Biochemist: The target is the quinol monooxygenase YgiN from Rhizobium.

Target sequence: MLIAIVDFIVAPESRDAVVARLLQDSKAIRAMEGNLAFSPYVDPVDEKAVRVWHEWRDVEHFRAYTASEIFKQLGLVLRPLMKAPPVSRRMMSEVLETVA

Starting antibody Fv: VH: QVQLVQSGAEVKKPGASVKVSCKASGYTFTGYVMHWVRQAPGQGLEWMGRIDPYDGLTKYAPRLQDRVTMTRDTSTSTVYMELSSLRSEDTAVYYCARNKDGSVGYWGQGTTVTVSS VL: DVVMTQSPLSLPVTLGQPASISCKSSQSLDQGLGWIYLNWFQQRPGQSPRRLIYWVDERDSGVPDRFSGSGSGTDFTLKISRVEAEDVGVYYCMQDSSLSNTFGQGTRLEIK

Modelled complex:
């Protein structure tokens, strides 16, 4: 499976709105074919920082997401609020075990 | 209106340091990253680094990271760029430039720094 | 670092004719984020640079619609549909990232 971790910074007063928009789109994104997880997070110390955790079945499903209208519309809202371009790290991974 | 007003021209000897200021007005100073870009005579543009005025966090170009320091003063809405151990190849016009739409957008008028023996 | 390569470096153009400037990056700009931070700047003689295009194809405020940007991956283009006398200057592409920004070498546009 593919894991994508997206990190970016916004003005601290904008962070709640950014997280709210990510949560608003998250239901539709999780319903997309090949999505296994999509969750926004905030850094408890760095007030500027937002992280988005993605899990996709494979690279092709992830690329279909980045070509989607949902992704485009999300970008039109978020890009003006970012203080710098986001960093996206992508890893091919395999779950060794799940301990619950 | 967004305005970026830089300090005046400087003449320096090799081995000295220079500190250029960029005073911002017309917007929330801490809301936007400030970049520094330089241009040697007859040459292209070179990105030097950026500072976030909110917390002073910096990112420098690897070529310059040992010699460049960027700071800010939120009480005067001013960003500073200091370049140490000056060489003749540091002769350039130095620009501050504010972020706009996630990228470099508004430019100061430039500050000429001349390094000569 | 991402290297940005412009061509041509010198571009003489007849007034009223189209002009096209190429910018190539040493690595794909659209793979990391799905969003491409590729910009075009104009520097008129004796002036500070001015942004023309951001996000590949978005015109900045006050930029005439004769300027357009396009491209993807590693290949990007600035077009001027009809060159005017005021378009004389040097044009730079720039990639923007969290790690660094890099400019192309510049393209000098001149009127024949």
């Amino acid at each position: 499976m593919l894991i994508a971790i997206v990190d970016f910074i916004v003005a601290p007063e904008s962070r709640d709105a950014v997280v709210a928009r990510l949560l608003q789109d998250s239901k539709a994104i999780r319903a997309m074919e090949g999505n296994l997880a999509f969750s926004p997070y905030v850094d408890p110390v760095d007030e500027k920082a937002v992280r988005v955790w993605h899990e996709w079945r494979d690279v092709e499903h992830f690329r279909a997401y980045t070509a989607s209208e949902i992704f485009k519309q999300l970008g039109l809202v978020l890009r003006p609020l970012m203080k710098a371009p986001p960093v996206s790290r992508r890893m091919m991974s395999e779950v060794l075990e799940t301990v619950a | 209106q967004v305005q970026l007003v830089q300090s005046g021209a400087e003449v320096k000897k090799p081995g000295a340091s220079v500190k250029v200021s960029c005073k911002a007005s017309g917007y929330t100073f801490t809301g936007y990253v400030m970049h520094w870009v330089r241009q040697a005579p007859g040459q292209g543009l070179e990105w030097m680094g950026r500072i976030d005025p909110y917390d002073g966090l910096t990112k420098y170009a690897p070529r310059l990271q040992d010699r460049v320091t960027m700071t800010r003063d939120t009480s005067t809405s001013t960003v500073y760029m200091e370049l140490s151990s000056l060489r003749s190849e540091d002769t350039a016009v130095y620009y501050c430039a504010r972020n706009k739409d996630g990228s470099v957008g508004y430019w100061g008028q430039g500050t000429t720094v001349t390094v000569s023996s | 670092d991402v290297v940005m390569t412009q061509s041509p470096l010198s571009l003489p153009v007849t007034l009223g004719q189209p002009a096209s400037i190429s910018c190539k990056s040493s690595q794909s700009l659209d793979q990391g984020l799905g969003w491409i931070y590729l910009n075009w700047f104009q520097q008129r003689p004796g002036q500070s640079p001015r942004r023309l295009i951001y996000w590949v194809d978005e015109r900045d405020s006050g930029v005439p619609d004769r300027f357009s940007g396009s491209g993807s991956g590693t290949d990007f283009t600035l077009k001027i549909s009809r060159v005017e006398a005021e378009d004389v200057g040097v044009y730079y592409c720039m990639q923007d990232s969290s790690l660094s920004n890099t400019f192309g070498q510049g393209t000098r546009l001149e009127i024949k």

Structural biologist: Every structure and binding effect we discuss is inferred by computation, and none is measured.

Biochemist: The first design is L:W55Q, numbering each chain sequentially, with H: for heavy, L: for light and no prefix for the target. What happens?

Structural biologist: L:W55, in CDR-L2, rests against R79 and P80. Predicted affinity is essentially unchanged, so the tryptophan stays. Glutamine still reaches R79, and although the P80 contact and that between L:L33 and P86 disappear, the large ring seems dispensable.

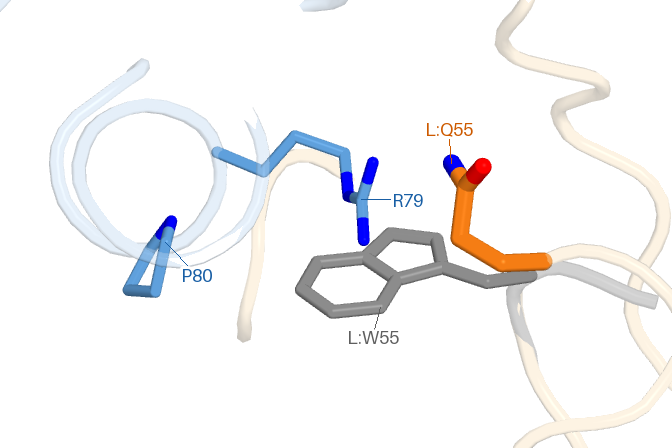
L:W55Q beside R79 and P80, with the old side chain gray, the new one orange and target residues blue. Each close-up shows one of several predicted models, with close polar atoms joined by dashes; only those that persist from model to model count as bonds in the text.

Biochemist: What about H:D52L, in CDR-H2?

Structural biologist: This aspartate forms salt bridges with K48 and K83. Replacing it is computed to be strongly unfavorable. No reliable binding arrangement emerges, plausibly because leucine cannot balance the lysines' positive charge.

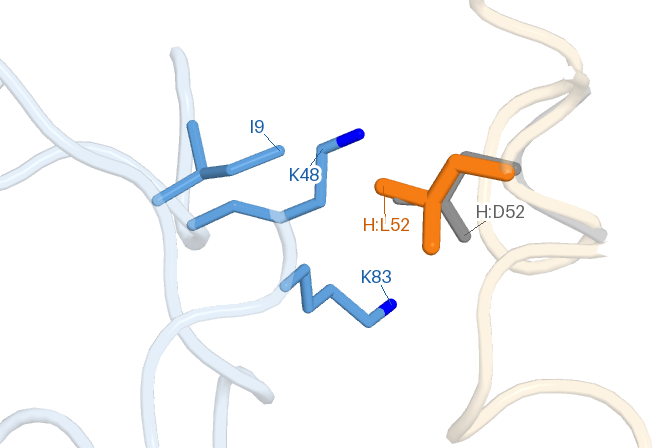
H:D52L overlaid on the parent's pose, with I9, K48 and K83.

Biochemist: How does L:Y37D fare?

Structural biologist: The CDR-L1 tyrosine lies against P85 and P86. Predicted affinity increases, and this design becomes the parent sequence. Aspartate trades the proline contacts for a salt bridge with R79, which also pairs with L:D96 and gains a backbone hydrogen bond with H:G102. Nearby, L:W55 picks up L76 while L:W35 loses F71. The gain probably comes from surrounding the arginine with acidic and polar partners.

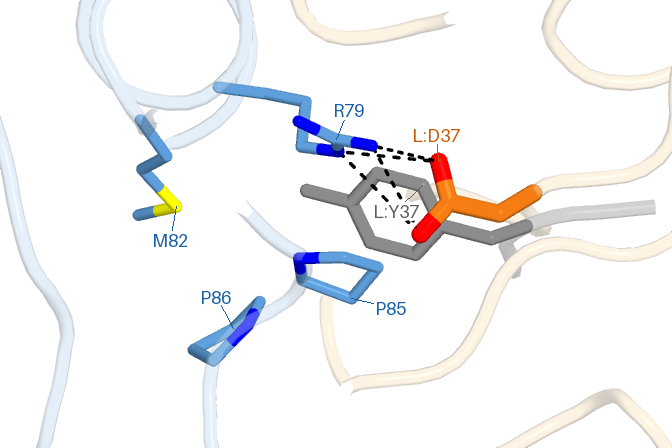
L:Y37D with R79, M82, P85 and P86.

Biochemist: And H:L57E, in CDR-H2?

Structural biologist: The leucine only grazes K48. The substitution is computed to be neutral and is not kept. Glutamate does form a salt bridge with K48, but that lysine already has H:D52 and H:D55, so another acid may add little.

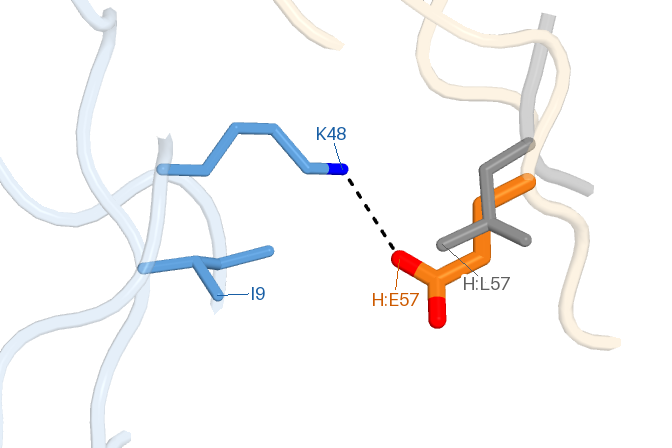
H:L57E near I9 and K48.

Biochemist: What does L:D37K do?

Structural biologist: It reverses the charge of the aspartate paired with R79. Predicted affinity decreases sharply. The antibody can no longer be placed with confidence, and repulsion between lysine and arginine is the likely cause.

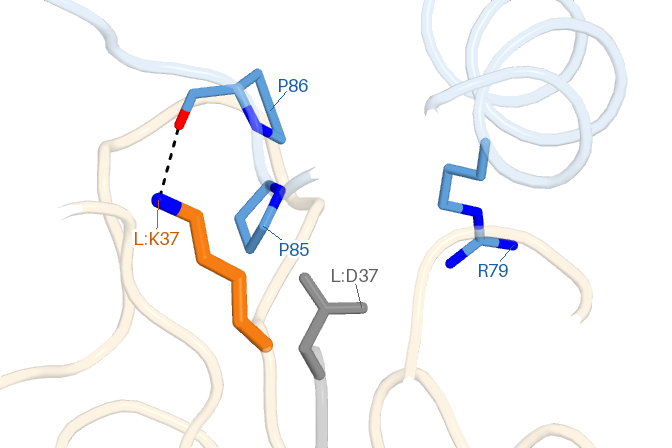
L:D37K with R79, P85 and P86.

Biochemist: What about L:W35R, in the same loop?

Structural biologist: The tryptophan spans G75, R79, M82 and P86. Predicted affinity holds about level, and the parent sequence stands. Arginine lies along L76 and R79, making a backbone hydrogen bond with the latter, and L:D37 now touches P85. However, L:D96 loses its salt bridge and L:W55 loses L76, so gains and losses may cancel.

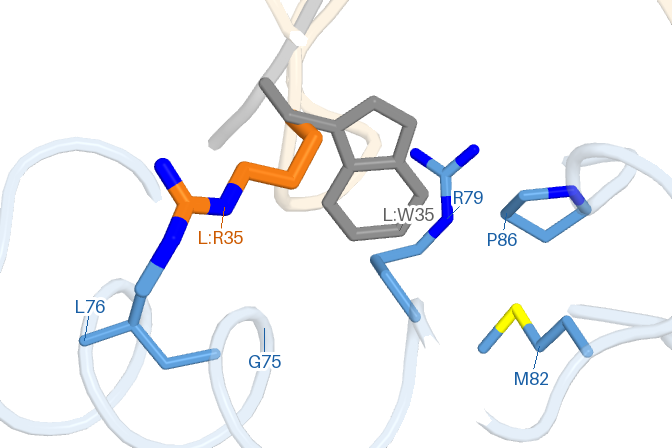
L:W35R among G75, L76, R79, M82 and P86.

Biochemist: How does H:D52Q + L:L33W turn out?

Structural biologist: H:D52 bridges K48 and K83, while L:L33, in CDR-L1, leans on P86. The pair is computed to be highly unfavorable, with no trustworthy pose to interpret. Losing the aspartate's charge would fit the H:D52L result, but the bulky tryptophan could also contribute.

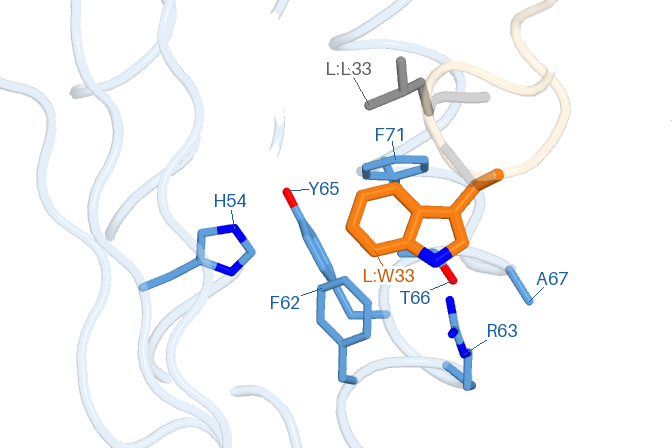
L:L33W overlaid on the parent's pose, with target residues including F62, Y65, T66 and F71.

Biochemist: And H:G31K, in CDR-H1?

Structural biologist: The glycine makes only glancing contact with A11, E13 and K83. Lysine is computed to be favorable and joins the parent sequence. It brushes the same residues plus S14, so the contacts don't explain the gain. Longer-range attraction to E13 is one possibility.

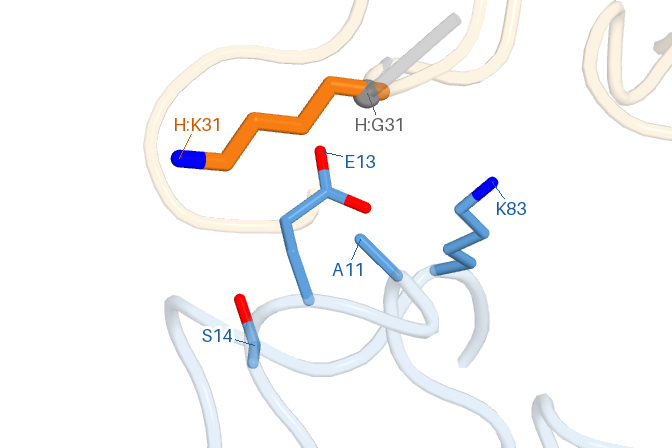
H:G31K near A11, E13, S14 and K83.

Biochemist: What happens with H:D101S?

Structural biologist: This CDR-H3 aspartate sits at the fringe of R79 and P80. There is no appreciable change in predicted affinity, so it stays. Serine just skims P80, and elsewhere H:D55 settles against K48. The charge at H:101 apparently matters little.

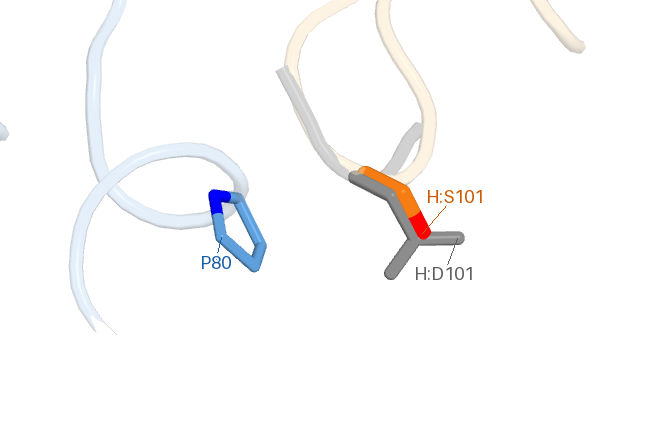
H:D101S beside P80.

Biochemist: What about H:L57E + L:D96E?

Structural biologist: H:L57 scarcely reaches K48, and L:D96, in CDR-L3, pairs with R79. Predicted affinity increases, and both substitutions are carried forward. H:E57 forms a salt bridge with K48, against which H:D55 also nestles. L:E96 keeps the R79 bridge and, being longer, also meets P85. Since H:L57E alone is neutral in an earlier parent sequence, L:D96E may be the main contributor, but no design tests it alone.

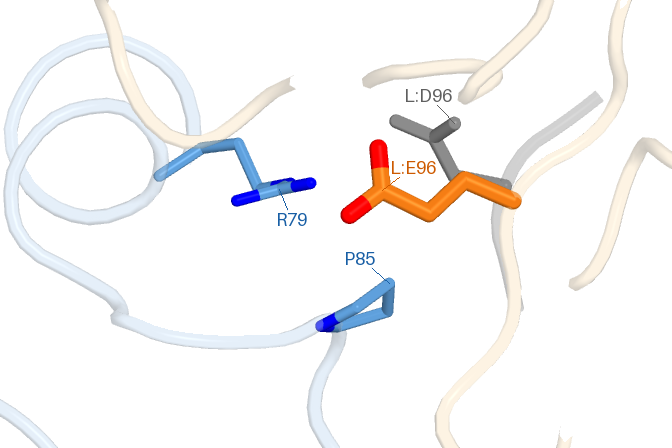
L:D96E with R79 and P85.

Biochemist: How does H:V33D + H:Y54F fare?

Structural biologist: The CDR-H1 valine touches K83, and the CDR-H2 tyrosine covers P12 and K48 while hydrogen bonding to E47. Predicted affinity decreases steeply, even though the new aspartate forms a salt bridge with K83. Phenylalanine touches the same residues as tyrosine but lacks the hydrogen bond, and a backbone hydrogen bond with K83 shifts from H:T30 to H:K31. The missing hydroxyl or the cost of stripping water from aspartate could be responsible; this design cannot separate them.

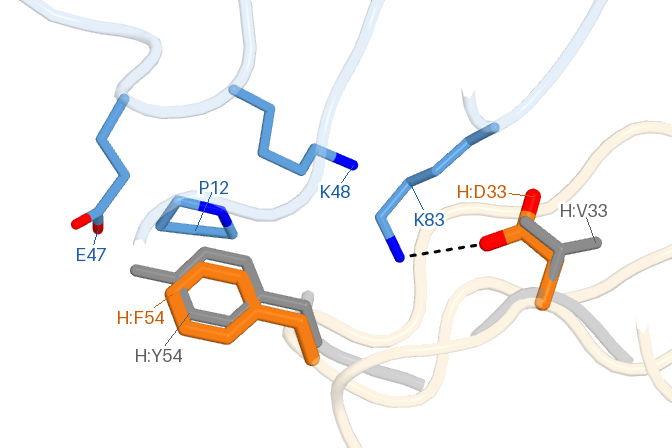
H:V33D + H:Y54F with P12, E47, K48 and K83.

Biochemist: And H:D55L?

Structural biologist: This CDR-H2 aspartate pairs with K48 but also lies near the like-charged D46. The substitution is computed to be unfavorable. Leucine finds no lasting contact, suggesting that the salt bridge is worth more than any relief from repulsion.

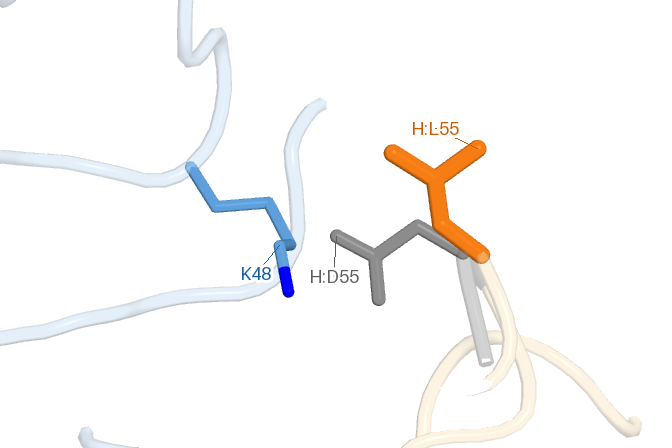
H:D55L with K48.

Biochemist: What does L:L33F do?

Structural biologist: The leucine rests on P86. Predicted affinity is much the same, so the parent sequence is retained. Phenylalanine keeps P86 and adds S88, but an aromatic ring may gain little from touching a small polar residue.

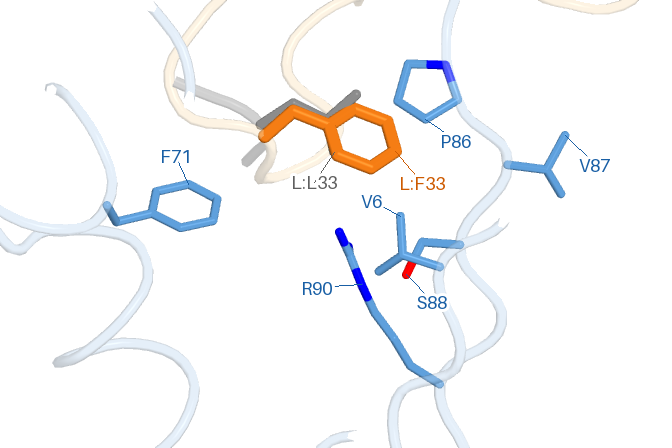
L:L33F with nearby target residues, including P86, V87, S88 and R90.

Biochemist: What about L:W55E?

Structural biologist: The tryptophan now contacts L76, R79 and P80. Glutamate is computed to be neutral and is not adopted. It only brushes L76 and R79, without a salt bridge. As with glutamine, the position appears tolerant, and simply putting an acid near R79 seems insufficient for a gain.

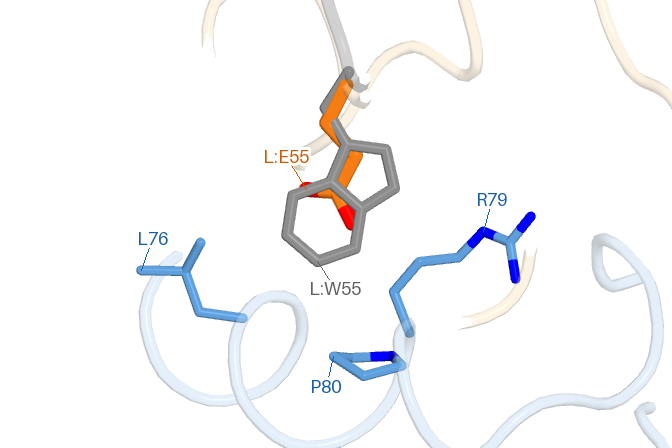
L:W55E beside L76, R79 and P80.

Biochemist: How does H:K31E + L:S97Y turn out?

Structural biologist: H:K31 lightly touches A11, E13, S14 and K83, and L:S97, in CDR-L3, grazes P85. Together the substitutions are computed to be very unfavorable. Tyrosine remains marginal, while glutamate contacts E13 and L81, hydrogen bonds to S14 and makes a backbone hydrogen bond with K83. H:T30 and H:Y32 gain contacts too, but H:Y54 and H:D55 fit less closely against K48, and H:N99 loses its hydrogen bond to the K83 backbone. An acid beside E13 may shift the interface at the expense of better interactions, though neither substitution is isolated.

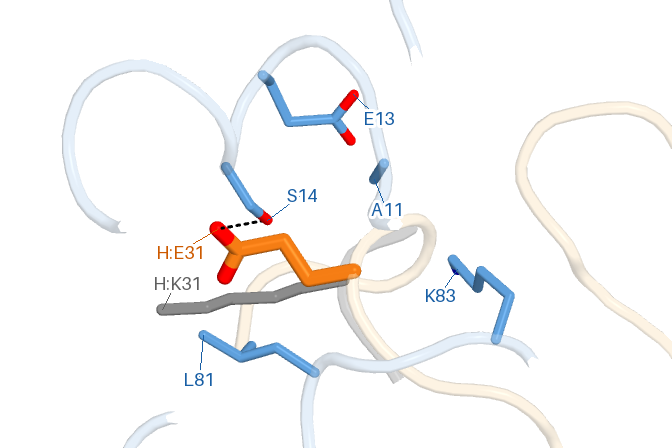
H:K31E with A11, E13, S14, L81 and K83, with the parent overlaid on the new pose.

Biochemist: And H:D101P?

Structural biologist: The aspartate has only faint contact with R79 and P80. With proline, predicted affinity decreases greatly. It skims P80 as serine does, but neighboring H:G102 loses its backbone-to-backbone hydrogen bond with P80. Because serine is tolerated, proline's constraint on the loop is a likelier cause than the lost charge.

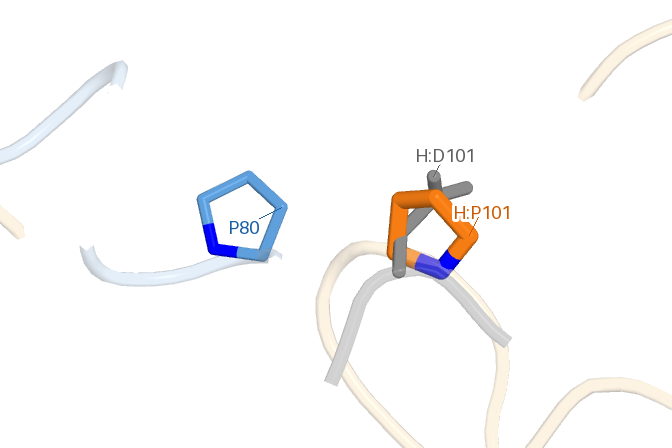
H:D101P beside P80.

Biochemist: Which design is best overall?

Structural biologist: The one carrying H:G31K + H:L57E + L:Y37D + L:D96E. Its predicted affinity is far higher than the starting design's, and its interface is modelled with confidence.

Final sequence: VH: QVQLVQSGAEVKKPGASVKVSCKASGYTFTKYVMHWVRQAPGQGLEWMGRIDPYDGETKYAPRLQDRVTMTRDTSTSTVYMELSSLRSEDTAVYYCARNKDGSVGYWGQGTTVTVSS VL: DVVMTQSPLSLPVTLGQPASISCKSSQSLDQGLGWIDLNWFQQRPGQSPRRLIYWVDERDSGVPDRFSGSGSGTDFTLKISRVEAEDVGVYYCMQESSLSNTFGQGTRLEIK

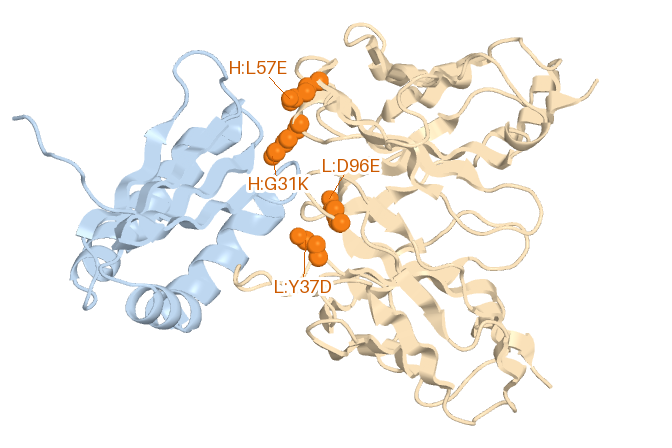
The whole final complex, with the target pale blue, the binder pale orange and side chains that differ from the start as orange spheres.

Biochemist: So what does this target want from a binder?

Structural biologist: The predictions favor well-placed acids facing its basic residues. R79 takes aspartate at L:37, supported by glutamate at L:96. K48 and K83 share H:D52, with H:D55 also holding K48 and H:E57 seemingly a lesser addition. They also favor lysine at H:31, keeping H:V33 and H:Y54 together, and a CDR-H3 backbone able to hydrogen bond with P80. L:33, L:35 and L:55 line the surface around R79 and P86 but tolerate the single substitutions tried.

What they disfavor is positive charge at L:37, uncharged replacements at H:52 or H:55, and proline at H:101. Extra contacts alone are a poor guide: the paired substitutions that put an acid at H:31 or H:33 make new ones, yet predicted affinity decreases sharply.